Scientist: The target is the NAD-dependent DNA ligase from Bacillales, possibly just one domain of it: MINKDNSEIIFFSDPVENLTHPFYKKQIVFTGALSTMTRSEASKQVKAYGGYLQGAVTQHTDFVVLGNKRRGISAKQHKAEQLIREGQDIQILIEDDFLWLISIPKKDDK

The starting minibinder is: QERRRRLREYRYILWELTRSLIRYLRKEYGFSDEEASEILRKARKATEREPPESVEEIYDSFRRNFRKELKRALEEEEEEEE

Computed backbone of the complex, before any changes:
Amino acid sequence: MINKDNSEIIFFSDPVENLTHPFYKKQIVFTGALSTMTRSEASKQVKAYGGYLQGAVTQHTDFVVLGNKRRGISAKQHKAEQLIREGQDIQILIEDDFLWLISIPKKDDK
Amino acid sequence: QERRRRLREYRYILWELTRSLIRYLRKEYGFSDEEASEILRKARKATEREPPESVEEIYDSFRRNFRKELKRALEEEEEEEE
């Protein structure tokens, strides 16, 4: 949460030990081919973090991942942008964002 | 193990900061989702180049980098409007 008093940006977050991976129990849609991996490899990564894959963008979609090999703005991207303007909590990620998120170290049992 | 845990926690904090600020940038400055995401991606990368030693320092470092990137983005908009 951002406190706008005193004209400085102040951040608040949950206790660190309670944070989970951003994809956990989230709905992810891919559009456009990735340049770094296959759709199957990307889907495996999403599932490894407890995320769910969808074929279409809806008001329940949490992330739309744009592959670097995409050409222009896809119908999925257009739909996501429309829903964002309507107030839905959807975030559009470029391939670099996706790679950053799946590089976060996984928890071990030990 | 401690190193992996600290890195994971650092990444989660940066993500939470990025997520909280996307809406702020769209709402207060009128940036598109793509423009806001780029500002925050640049701030994240700058913060990662000099990793902070504590959680409080993560917030401070990211805030400084965010202000720099926001200023750059606003200057670019002024140039494009001409």

Every structure and every effect on binding here is a computational prediction, not a measurement.

The first step is p.Tyr12Thr/p.Trp15Leu/p.Glu48Trp in the binder. In helix 1, Tyr12 lies against the target's Leu19 to Pro22 and Ile104, and Trp15 against a patch including Phe63, Trp100 and Leu101. Glu48, in helix 2, hydrogen bonds to the target's Trp100. What happens?

Colleague: The modelled interaction gets far weaker, with no reliable placement of the binder. Shrinking two aromatics probably leaves hydrophobic surface uncovered, though no single mutation can be blamed.

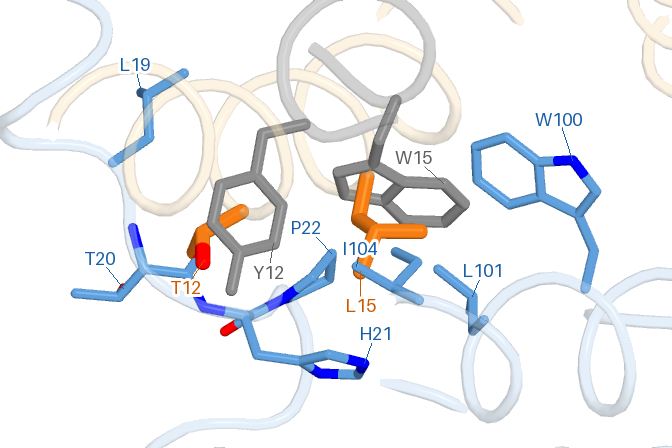
p.Trp15Leu and p.Tyr12Thr overlaid on the earlier pose near target Pro22 and Trp100, with old side chains gray, new ones orange and target residues blue. The close-ups each come from a single predicted structure, whose polar contacts are dashed; some don't hold up in repeat predictions, and the text doesn't count them.

Scientist: What about p.Arg4Gln/p.Arg11Leu/p.Trp15Thr? Besides Trp15, this changes Arg4, which pairs with the target's Asp108, and Arg11, which hydrogen bonds to its Ser103 and Trp100 backbone.

Colleague: It ranks far lower and has no dependable pose. Losing two positive charges and a large ring together may remove too many anchors.

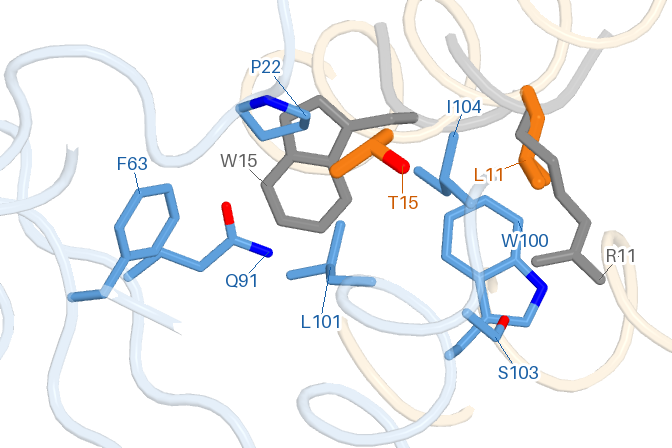
p.Trp15Thr and p.Arg11Leu overlaid on the earlier pose near target Phe63, Trp100 and Ser103.

Scientist: Next is p.Arg8Lys/p.Leu21Ile/p.Arg63Lys. Arg8 rests on the target's Ile104, Pro105 and Lys107. Leu21, and Arg63 in helix 3, only graze the loop around its Ile9.

Colleague: The predicted interaction weakens sharply, leaving the binder's position uncertain. These are conservative mutations, and the contacts don't explain so large a drop.

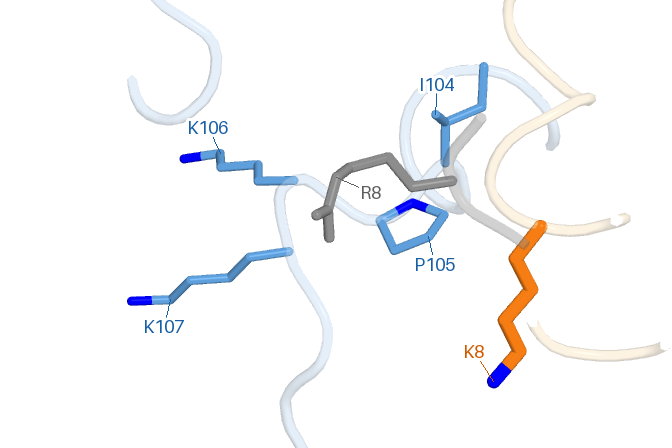
p.Arg8Lys beside target Ile104 to Lys107.

Scientist: And p.Arg8Tyr/p.Arg44Leu/p.Arg63Trp? That changes the same two arginines, plus Arg44 in helix 2, which forms a salt bridge with the target's Asp97 and leans on its Trp100.

Colleague: This also ranks far lower, without a trustworthy pose. Leucine cannot keep that salt bridge, but the two new rings could matter as much.

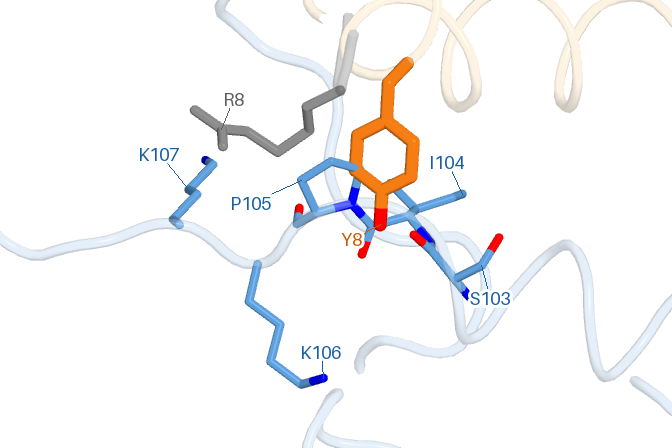
p.Arg8Tyr overlaid on the earlier pose beside target Ser103 to Lys107.

Scientist: How does p.Tyr59Phe/p.Phe62Lys fare in helix 3? Tyr59 hydrogen bonds to the target's Ser13, while Phe62 has no lasting contact with the target.

Colleague: The modelled interaction becomes much weaker, and no clear pose emerges. Phenylalanine lacks the bonding hydroxyl, and a charge at position 62 might disturb the binder's own packing. The two effects can't be separated.

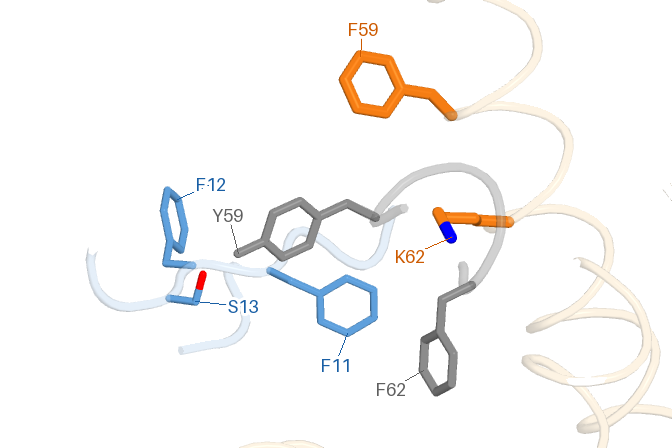
p.Tyr59Phe and p.Phe62Lys overlaid on the earlier pose near target Phe11 to Ser13.

Scientist: Then p.Tyr59Lys alone, at that same partner of the target's Ser13?

Colleague: It ranks higher and becomes the parent sequence. Lys59 only brushes the target's Phe11 and Phe12, so the Ser13 bond is dispensable. Elsewhere, binder Arg4 gains a salt bridge to the target's Asp109. A positive side chain may suit a loop that carries the target's Asp14, although no direct pairing appears.

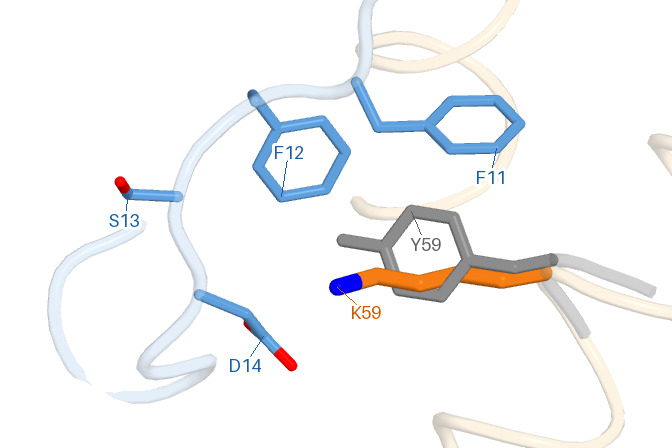
p.Tyr59Lys beside target Phe11 to Asp14.

Scientist: What does p.Lys59Leu do to that light contact with the target's two phenylalanines?

Colleague: The modelled interaction gets weaker, so lysine stays. Leu59 makes no persistent contact with the target. Its shorter, uncharged side chain seems less suited to this spot.

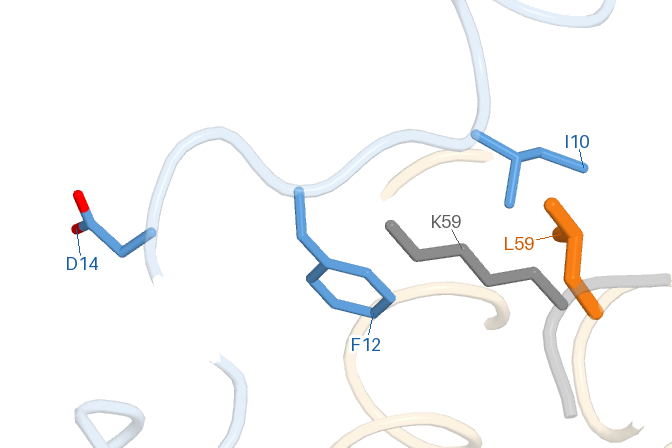
p.Lys59Leu near target Ile10, Phe12 and Asp14.

Scientist: Now p.Arg11Lys/p.Trp15Phe. Arg11 sits against the target's Trp100 and Ile104 and bonds to its Ser103. Trp15 covers the target's Pro22, Phe63, Gln91, Leu93, Trp100 and Leu101.

Colleague: The predicted interaction strengthens, and both mutations enter the parent sequence. Lys11 keeps the packing and the Ser103 bond but drops the bond to the Trp100 backbone. Phe15 covers the same patch except Leu93. Binder Arg19 gains hydrogen bonds to the target's Gln91 and Asp89 backbone. Perhaps the smaller side chains let the helix settle differently while keeping charge and aromatic character, but the credit belongs to the pair.

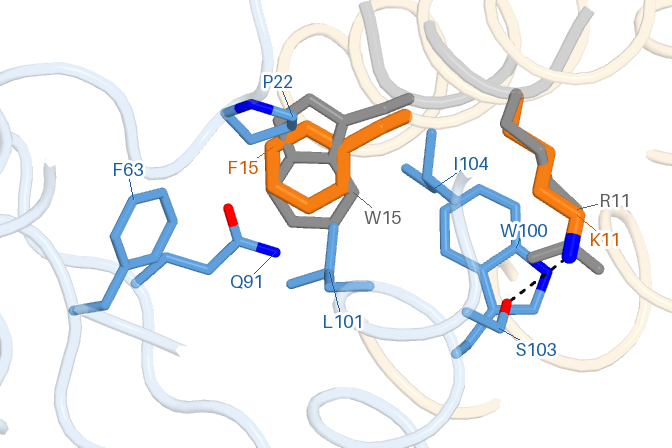
p.Trp15Phe and p.Arg11Lys among target Pro22, Phe63, Trp100 and Ser103.

Scientist: What of p.Leu7Met/p.Arg8Glu/p.Arg23Trp? Leu7 and Arg8 both meet the target's Pro105, and Arg23 forms a salt bridge with its Asp89.

Colleague: That ranks far lower, with no convincing pose. Tryptophan cannot make the salt bridge, and glutamate puts negative charge near a tail containing the target's Asp108 and Asp109. Either could contribute.

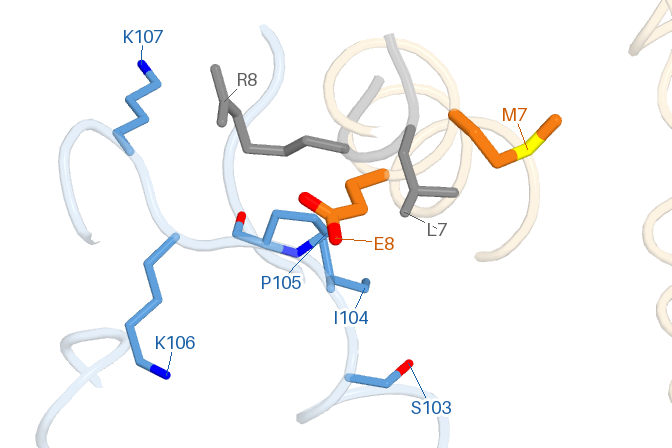
p.Arg8Glu and p.Leu7Met overlaid on the earlier pose near target Ser103 to Lys107.

Scientist: And p.Arg26Phe, late in helix 1, where arginine leans on the target's Ile84?

Colleague: The ranking holds about level, and the parent sequence is kept. Phe26 finds no stable partner on the target, which suggests that the Ile84 contact from this position matters little.

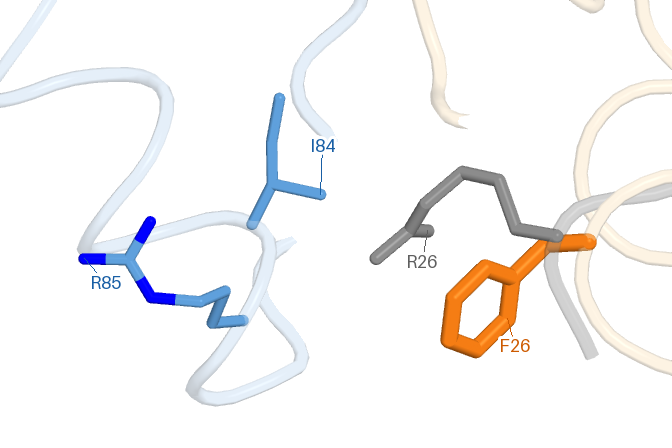
p.Arg26Phe near target Ile84 and Arg85.

Scientist: Next comes p.Tyr12Arg/p.Arg63Phe. Tyr12 spans the target's Leu19 to Pro22 and Ile104, bonding to the His21 backbone. Arg63 just skims the target's Phe11.

Colleague: The modelled interaction is essentially unchanged, so neither is adopted. Arg12 lies along the target's Val16, Leu19 and Pro22 and bonds to its Thr20 backbone, while Phe63 grazes its Ile2. Arginine's long stem and polar tip may stand in for tyrosine's ring and hydroxyl.

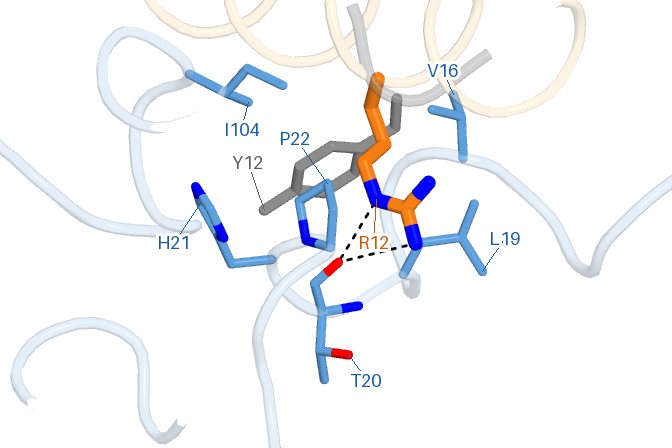
p.Tyr12Arg beside target Val16, Leu19 to Pro22 and Ile104.

Scientist: What about p.Glu48Tyr? The glutamate both rests on and hydrogen bonds to the target's Trp100.

Colleague: It ranks far lower. Tyr48 still touches Trp100 but loses the hydrogen bond, and binder Phe15 comes away from the target's Phe63 and Gln91. Glutamate probably accepts a bond from the indole NH, and a bulky ring here may shift the neighbouring interface.

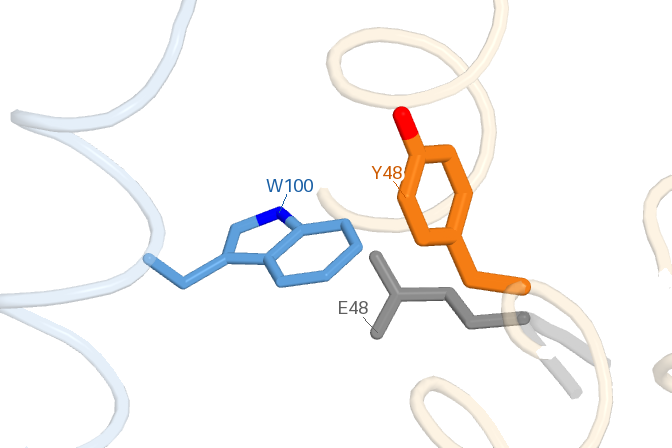
p.Glu48Tyr beside target Trp100.

Scientist: And p.Arg8Phe, replacing the arginine against the target's Ile104, Pro105 and Lys107?

Colleague: The modelled interaction gets much weaker. Phe8 keeps Ile104 but trades the other two for the target's Leu19 and Thr20. Binder Phe15 and Arg19 also lose contacts around the target's Gln91, Phe63 and Asp89. In this sequence, the ring may seat the helix less well.

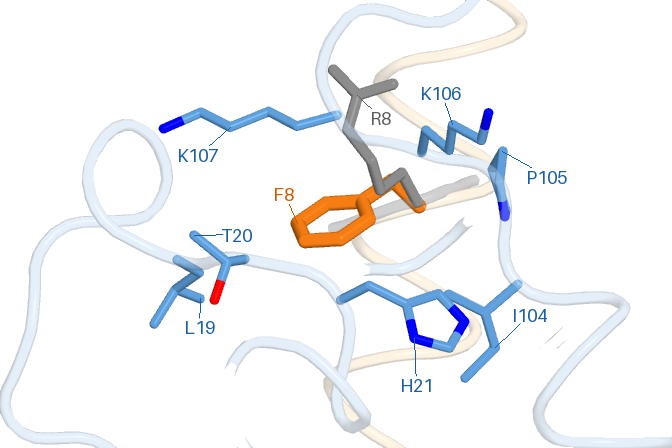
p.Arg8Phe between target Leu19 to His21 and Ile104 to Lys107.

Scientist: Then p.Arg8Phe/p.Ile13Arg/p.Asp33Gln? Arg8 starts from the same contacts. Ile13 hardly reaches the target's Leu19, and Asp33 in helix 2 only skims its Ile92.

Colleague: This ranks higher, and all three join the parent sequence. Phe8 now bridges the target's Val16, Leu19 and Thr20 on one side and Ile104, Pro105 and Lys107 on the other. Arg13 lies on the target's Phe12 and bonds to its Asp14 backbone, and Gln33 meets its Ile84 and Ile92. Binder Glu16 and Leu17 also engage the target's Ser13 and Ile10, while Tyr12 gives up some packing.

Since Phe8 alone ranks far lower, the gain needs one or both of its companions. They may secure the binder in a position where the ring fits.

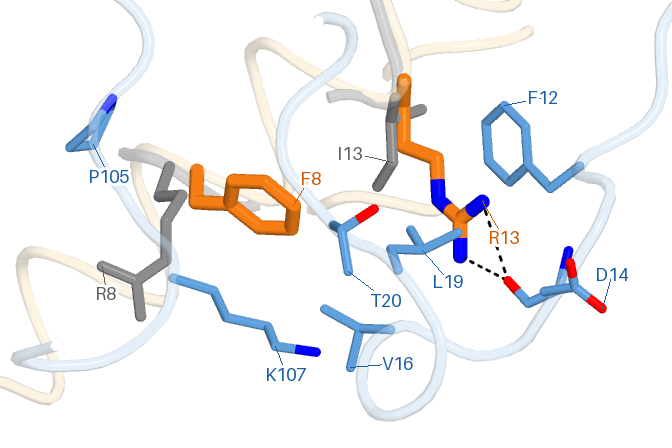
p.Arg8Phe and p.Ile13Arg near target Phe12, Asp14, Leu19 and Pro105.

Scientist: How about p.Tyr24Ile/p.Tyr29Lys? Tyr24 rests on the target's Ile9, and Tyr29 has no regular partner there.

Colleague: The ranking hardly moves, and both tyrosines stay. Ile24 still meets Ile9, and Lys29 brushes the target's Ile2. Position 24 seems able to make its hydrophobic contact without a ring.

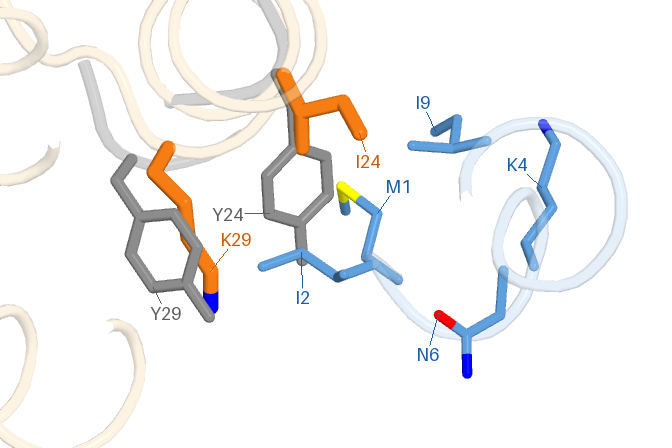
p.Tyr24Ile and p.Tyr29Lys near target Ile2, Asn6 and Ile9.

Scientist: Next is p.Leu7Val/p.Lys59Arg. Leu7 touches the target's Pro105, and Lys59 now lies against its Ile10 and bonds to that backbone.

Colleague: The predicted interaction stays comparable, so the parent sequence stands. Val7 keeps Pro105, while Arg59 loses Ile10 and only skims the target's Phe11 and Phe12. That fits the idea that positive charge matters more at position 59 than a particular bond.

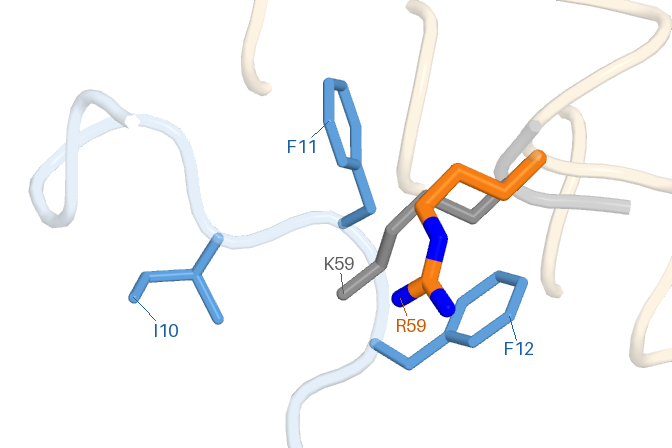
p.Lys59Arg beside target Ile10 to Phe12.

Scientist: And p.Lys11Glu/p.Leu21Ala? Lys11 contacts the target's Trp100, Ser103 and Ile104, and Leu21 covers its Ile9 and Ile10.

Colleague: The modelled interaction weakens. Glu11 hydrogen bonds to Trp100 and keeps Ile104 but loses the Ser103 bond, and Ala21 scarcely reaches Ile9. Charge reversal, lost hydrophobic cover or both could be responsible.

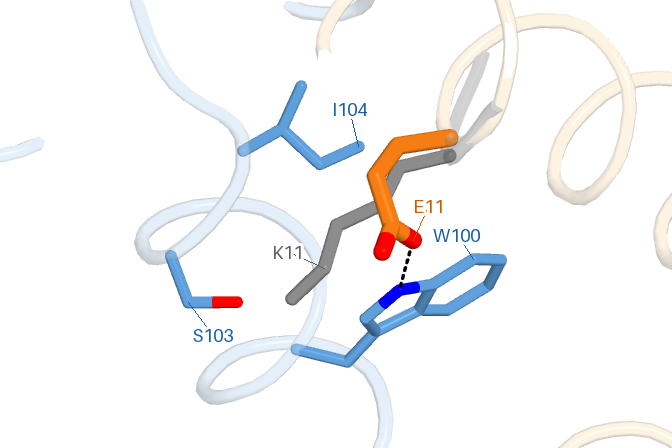
p.Lys11Glu beside target Trp100, Ser103 and Ile104.

Scientist: What does p.Leu7Met/p.Arg63His do? Leu7 is on the target's Pro105, and Arg63 lightly touches its Ser7 and Ile10.

Colleague: It ranks about the same and isn't carried forward. Met7 retains Pro105, and His63 grazes Ser7. Position 7 appears to accept several hydrophobic shapes, and position 63 seems peripheral.

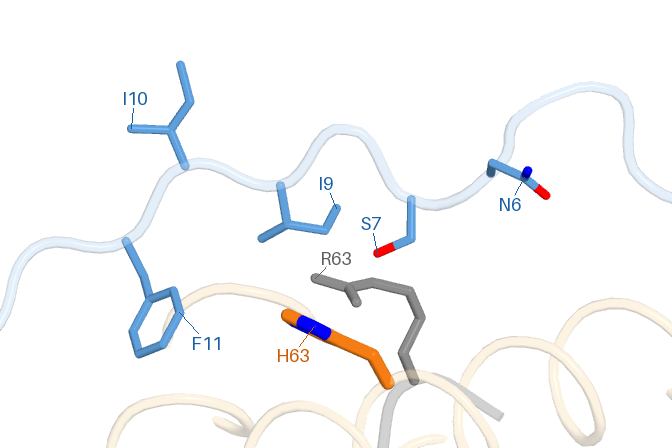
p.Arg63His near target Ser7, Ile9 and Ile10.

Scientist: And p.Arg41Lys/p.Leu70Phe? Arg41 in helix 2 lies on the target's Ile94 and pairs with its Asp97. Leu70 in helix 3 has no consistent target contact.

Colleague: That ranks lower. Lys41 switches to the target's Asp96, leaving Ile94 and Asp97, and Phe70 reaches its Ile2. Binder Arg19 also loses its salt bridge to the target's Asp89. Arginine's broad tip may fit the original site better, though the new ring could equally be shifting the binder.

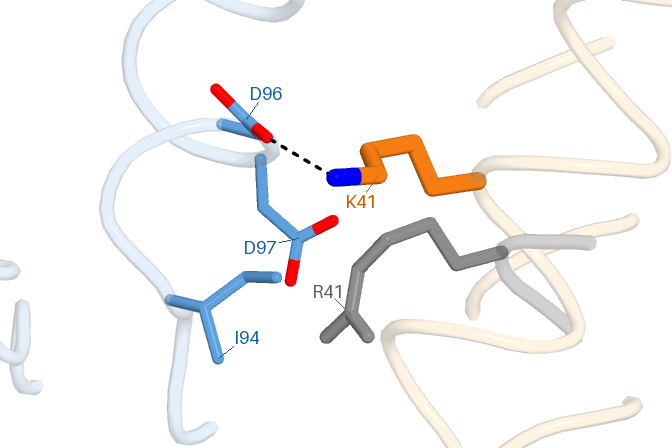
p.Arg41Lys near target Ile94, Asp96 and Asp97.

Scientist: Which design comes out best overall?

Colleague: The one carrying p.Arg8Phe/p.Arg11Lys/p.Ile13Arg/p.Trp15Phe/p.Asp33Gln/p.Tyr59Lys. It ranks far higher than the start, with a confidently predicted interface: QERRRRLFEYKYRLFELTRSLIRYLRKEYGFSQEEASEILRKARKATEREPPESVEEIKDSFRRNFRKELKRALEEEEEEEE

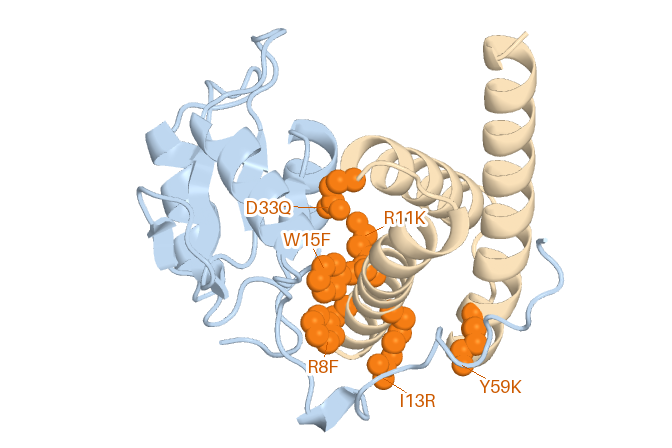
The final complex, with the target pale blue, the binder pale orange and side chains that differ from the start as orange spheres.

Scientist: So what does this target want from a binder?

Colleague: The predictions favor a hydrophobic face on helix 1, edged with polar contacts. Binder Phe15 covers the target's Pro22, Phe63, Trp100 and Leu101, with Lys11 bonding to its Ser103 nearby. Binder Phe8 bridges the target's Leu19 and Pro105 loops, but is favored only in the company of Arg13 and Gln33. Leucines at binder positions 17 and 21 cover the target's Ile9 to Phe12 stretch.

Around that face, the preferred design sets positive residues against acidic ones: binder Arg4 and Arg5 at the target's Asp109 and Asp108, Arg19 and Arg23 at Asp89, Arg41 at Asp97, and Lys45 at Asp96. Binder position 48 favors glutamate bonding to the target's Trp100, and position 59 a long, positive side chain. There appears to be latitude at binder positions 7, 12, 24, 26, 29 and 63.

The predictions argue against a ring at 48, leucine at 59, and phenylalanine at 8 on its own. Less certainly, because these changes come only in combinations, they discourage small non-aromatic residues at 15, loss of positive charge at 11, 23 or 44, alanine at 21 and lysine at 41.